# Mutations at the interface of a nanobody with L-rhamnose 1-dehydrogenase

The target was L-rhamnose 1-dehydrogenase (NAD(P)(+)) from the Terrabacteria group.

Target sequence: MQNVFLKGACIISEFSQRVVMITGGSRGIGGAIARGFGAEGARVVINHFKDDNNAADTAAIIRESGGETLTIDADVADSSQVGAMVAQVIETWGRIDILVCNAGICPFYDFLDISEEIWDRTLDVNLKGVFLVSQAVARHMVERGGGGRIIATSSISSMVGGTQQAHYCASKAGINLLIKSMALSLAPHQITCNAVLPGTVETALNRDALQDAAARIEYERKIPLGRVGQPDDITGAVMFLASQGAQWMTGSLIVIDGGTTSAFQ

Starting nanobody, numbered sequentially along the chain: QVKLQESGGGLVQPGESLTLSCAVSVRLDSGINLGWYRQAPGKQREMVASIDGTDFTYYLDSVKGRFTVSRDNTKNTVKLQMNSLKPEDTAIYYCNAQDEEPPIPPRYWGQGTQVTVSS

All structures and outcomes described here were predicted by a structural model and, though plausible, have not been tested experimentally.

1. The mutations I104L/P105W decreased predicted affinity relative to the starting design, which remained the current lead. In the binder's CDR3, Ile104 had rested against target Phe108, Thr163 and Gln164, and Pro105 against Phe108. Leu104 only grazed target Tyr219, while Trp105 lay against Thr200, Asn206, Leu210 and Tyr219. Binder Arg107 also lost its hydrogen bond to the Phe108 backbone, so leaving Phe108 may have cost more than the tryptophan gained.

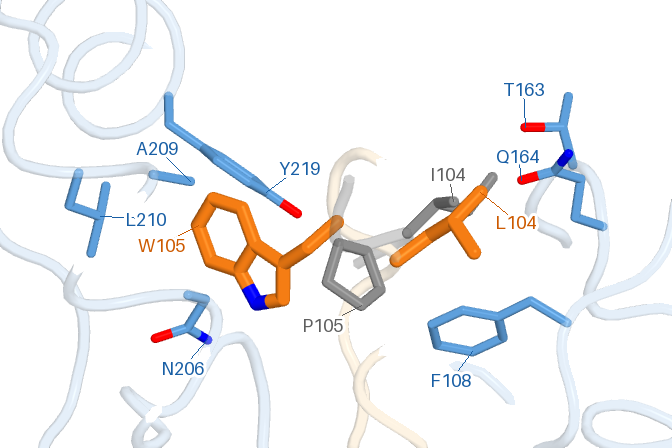
I104L/P105W near target Phe108 and Tyr219, with old side chains in gray, new ones in orange and target residues in blue. Each close-up shows one of several predicted models, with close polar atoms joined by dashes; a bond that most other predictions lack is treated as absent in the text.

2. With T54S/P105D/P106L, predicted affinity was essentially unchanged, and the current lead was kept. Binder Ser54 and Asp105 preserved the contacts with target Phe49 and Phe108, respectively. Leu106 settled against target Asn206 and Ala209, where proline had only brushed Ala209. That gain was possibly offset as binder Ile104 and Arg107 lost their interactions with Phe108.

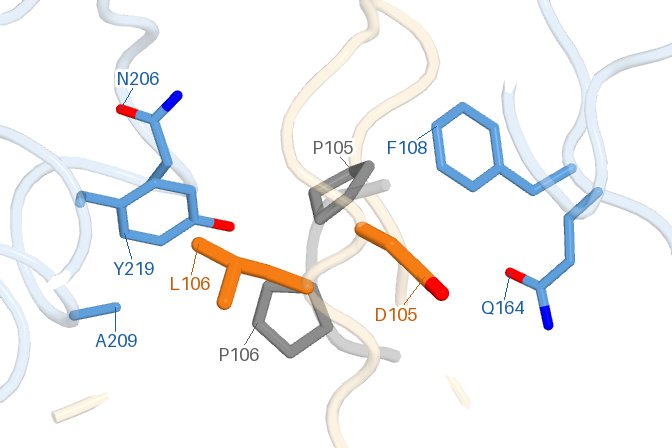
P105D/P106L beside target Phe108, Asn206 and Ala209.

3. The D52E/P102R mutant was much less likely to bind, by the model, and was discarded. Binder Pro102 had sat against target Phe108 and Tyr168, whereas Asp52 scarcely reached target Ile105. The mutant could not be placed reliably, so a poor fit of the long, charged arginine beside those rings is only a conjecture.

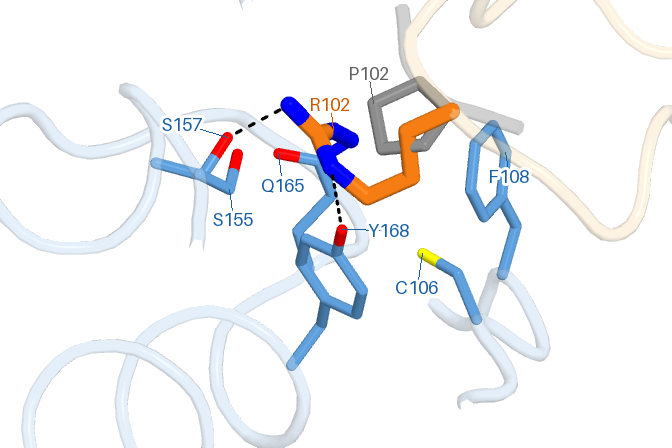
P102R with target Phe108, Gln165 and Tyr168.

4. T54D/F56E sharply decreased predicted affinity and was not retained. In CDR2, Thr54 had contacted target Phe49, and Phe56 had lain against target Arg121. No dependable binding geometry emerged. Exchanging these packing surfaces for carboxylates, which are costly to shield from water, may have been unfavorable despite the nearby arginine.

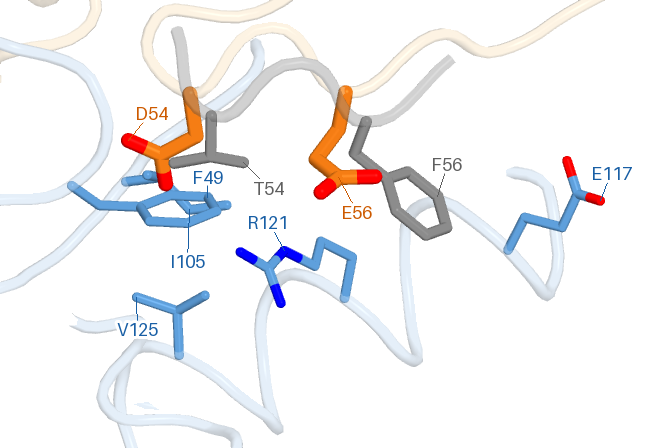
T54D/F56E near target Phe49, Glu117 and Arg121.

5. E100L/P102S increased predicted affinity, and this mutant became the current lead. Binder Glu100 had contacted target Ile105 and Cys106; Leu100 lay against Ile105 and Pro107 and made a main-chain hydrogen bond with Cys106. Ser102 exchanged proline's contacts with target Phe108 and Tyr168 for a hydrogen bond to Asn206, and binder Gln98 gained one to the Phe108 backbone. Leucine plausibly suited its nonpolar neighbors and serine its amide partner, although their contributions could not be separated.

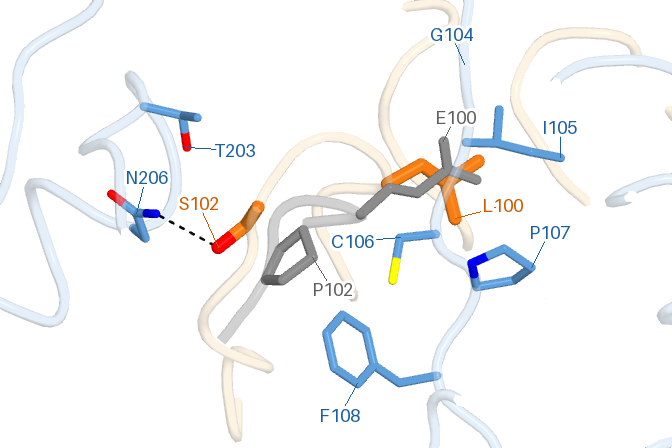
E100L/P102S among target Ile105, Cys106, Pro107 and Asn206.

6. Adding N33D/S50L made binding far less likely, by the model, and the current lead stood. Binder Asn33 and Ser50 had each hydrogen-bonded to target Tyr109. The leucine side chain cannot form such a bond, and aspartate adds a charge, but the mutant's placement was too uncertain to confirm either explanation.

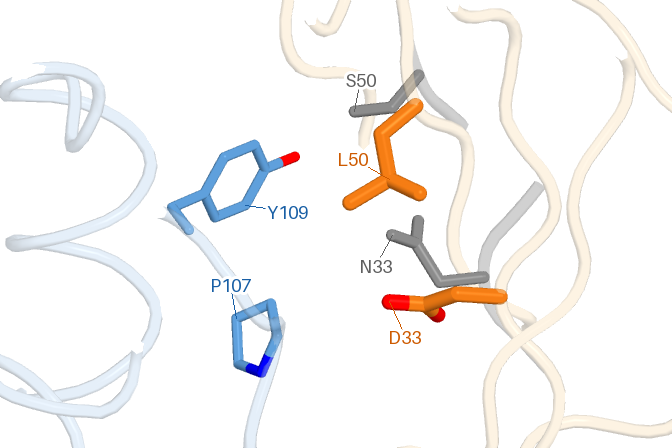
N33D/S50L beside target Pro107 and Tyr109.

7. For N33I/I104Y/P105K, predicted affinity decreased greatly, and the mutations were dropped. They replaced binder Asn33, bonded to target Tyr109; Ile104, in contact with target Thr200, Leu210 and Tyr219; and Pro105, next to target Phe108. Without a trustworthy model of the new complex, the cause remained unresolved.

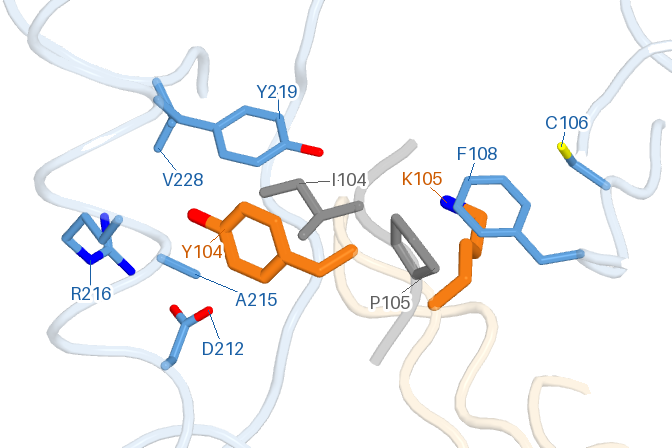
I104Y/P105K with target Phe108, Arg216 and Tyr219.

8. The model rated V26I/G31Q less likely to bind than the current lead, which was retained. In CDR1, Gln31 leaned on target Arg27, which glycine had hardly reached, while Ile26 lost valine's faint contact with target Leu205 and Asp208. Binder Ser102 and Ile104 lost packing against target Asn206 and Leu210, respectively, suggesting an indirect cost in CDR3.

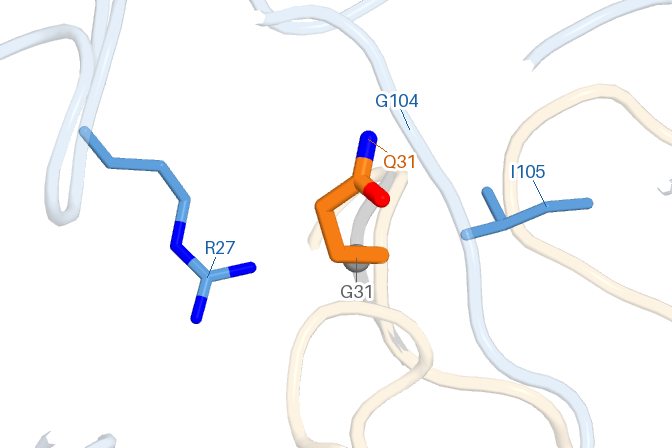
G31Q next to target Arg27, Gly104 and Ile105.

9. With E101D/P103S/P106V, predicted affinity increased, and all three mutations were carried forward. Binder Asp101 kept glutamate's salt bridge to target Arg27, and Val106 met target Ala209, where proline had made no lasting contact. Ser103 only skimmed the target, giving up proline's packing on Thr200. New hydrogen bonds from the binder's N-terminal backbone to target Asp208, and from binder Ser30 to target Arg27, may also have contributed.

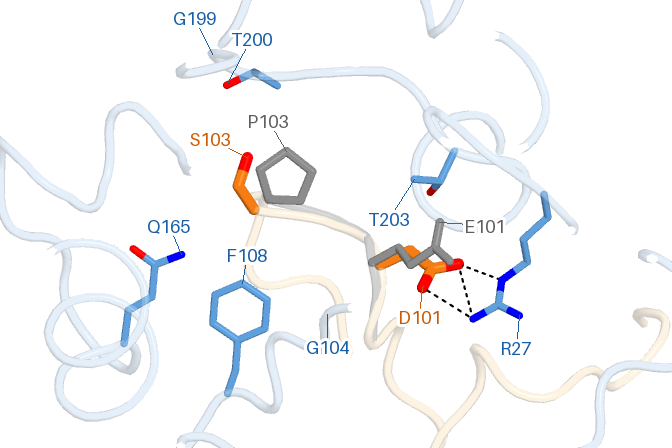
E101D/P103S near target Arg27, Gly199 and Thr200.

10. The S103I/I104M mutant was more likely to bind, by the model, and took over as the current lead. Unlike the small serine, binder Ile103 nestled against target Ile156, Tyr168, Gly199 and Thr200. Met104 kept isoleucine's contacts with target Leu210 and Tyr219, but not Thr200 or Asn206. Filling a largely nonpolar recess at position 103 is a reasonable explanation, though neither mutation was tested alone.

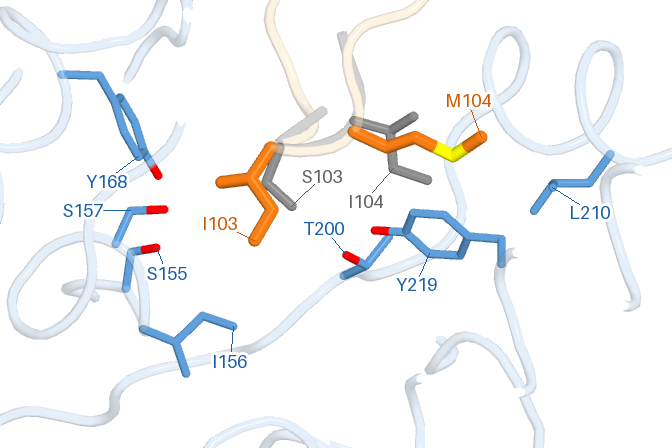
S103I/I104M among target Ile156, Tyr168, Leu210 and Tyr219.

11. D55W/Q98Y/S102V produced a large decrease in predicted affinity and was rejected. Binder Trp55 and Tyr98 still touched target Lys50 and Phe108, but without the former salt bridge and hydrogen bond. Val102 lost serine's bond to target Asn206, and binder Leu100 its main-chain bond to target Cys106. Packing apparently could not replace these polar interactions.

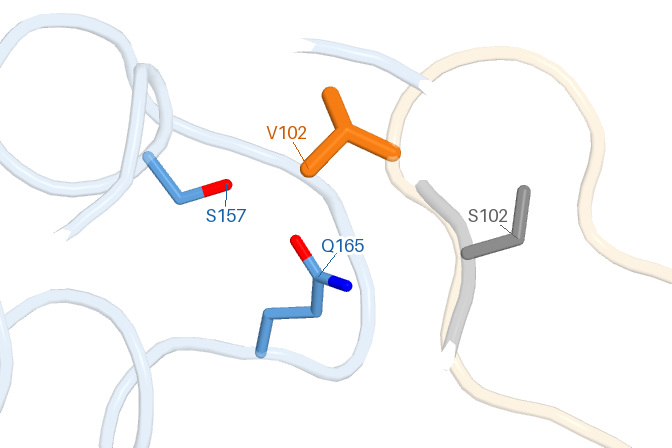
S102V near target Ser157 and Gln165, with the old binder superimposed on the new pose.

12. After T54Y/D55Y/Q98L, predicted affinity decreased, leaving the current lead in place. Binder Tyr54 contacted target Phe49 and Ile105 but lacked threonine's hydrogen bonds to Lys50 and Arg121. Tyr55 rested on Lys50 with no salt bridge, and Leu98 on target Pro107 and Phe108 with no hydrogen bond. Here too, the loss of polar pairing probably outweighed the added surface.

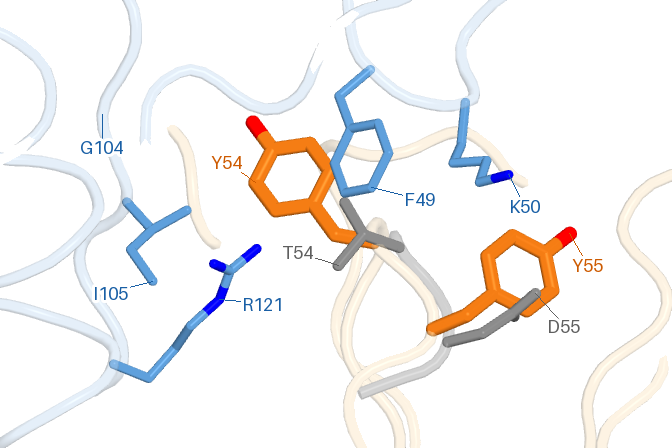
T54Y/D55Y beside target Phe49, Lys50, Ile105 and Arg121.

13. By the model, D52Q/D55S/I103Y was far less likely to bind, and it was set aside. Binder Gln52 gained contact with target Pro107, but Ser55 lost the salt bridge to target Lys50. Tyr103 lay against target Tyr168 without isoleucine's contacts with Ile156, Gly199 and Thr200, perhaps because the ring was too large for the recess. Binder Thr54 also lost its hold on target Phe49 and Arg121.

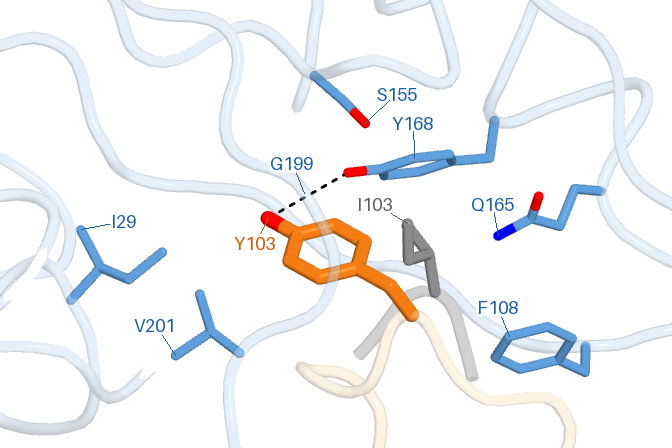
I103Y with target Ser155, Tyr168 and Gly199.

14. G31F/F56Q decreased predicted affinity steeply and was not adopted. Binder Phe31 pressed against target Arg27 more fully than glycine had, and Gln56 stayed on target Arg121, so the local contacts explained little. Losses elsewhere may have mattered, including binder Arg27's salt bridge to target Asp57 and binder Asp29's hydrogen bond to target Asn54.

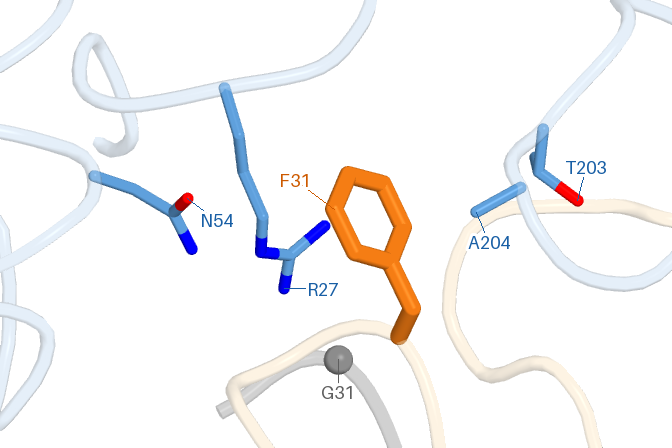
G31F near target Arg27, Asn54 and Thr203.

15. The T54I/D99E/R107P mutant was much less likely to bind, by the model, and the current lead was unchanged. Binder Glu99 preserved aspartate's interactions with target Thr203 and Leu205. Ile54 stayed against target Phe49 but lost the hydrogen bonds to Lys50 and Arg121. Pro107 gave up arginine's bond to the backbone of target Phe108, and binder Gln98 lost its own. Together, these missing bonds plausibly accounted for the decline.

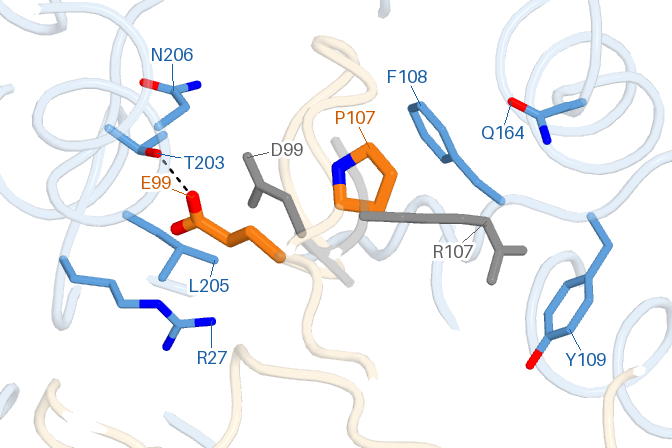
D99E/R107P with target Phe108, Thr203 and Leu205.

The best design overall was mutant 10, which differed from the starting nanobody by E100L/E101D/P102S/P103I/I104M/P106V, all in CDR3. Its predicted affinity was far higher than at the start, and its interface was modelled with confidence.

Final sequence: QVKLQESGGGLVQPGESLTLSCAVSVRLDSGINLGWYRQAPGKQREMVASIDGTDFTYYLDSVKGRFTVSRDNTKNTVKLQMNSLKPEDTAIYYCNAQDLDSIMPVRYWGQGTQVTVSS

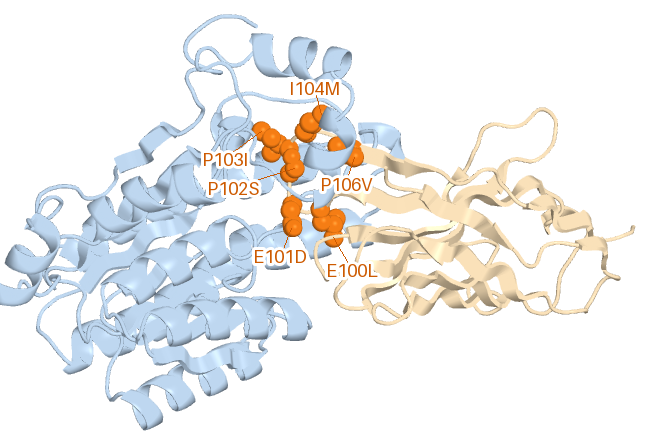
The whole final complex, with the target in pale blue, the binder in pale orange and side chains that differ from the start as orange spheres.

Because mutations always came in groups, preferences at single positions are inferred. The predictions favored a CDR3 with nonpolar side chains of moderate size: Leu100 against target Pro107, Ile103 against target Ile156 and Tyr168, Met104 against target Leu210 and Tyr219, and Val106 against target Leu205 and Ala209. They also favored polar residues with defined partners: Gln98 and Arg107 for the backbone of target Phe108, Asp99 for target Thr203, an acid at 101 for target Arg27, and Ser102 for target Asn206. In CDR2, they favored a small hydroxyl-bearing residue at 54 beside target Phe49, Asp55 paired with target Lys50, and Phe56 on target Arg121.

The predictions disfavored mutants that traded the polar bonds of binder positions 54, 55, 98 or 102 for packing alone, enlarged Gly31, replaced Asn33 near target Tyr109, or introduced aromatic or long basic side chains at positions 102 to 105.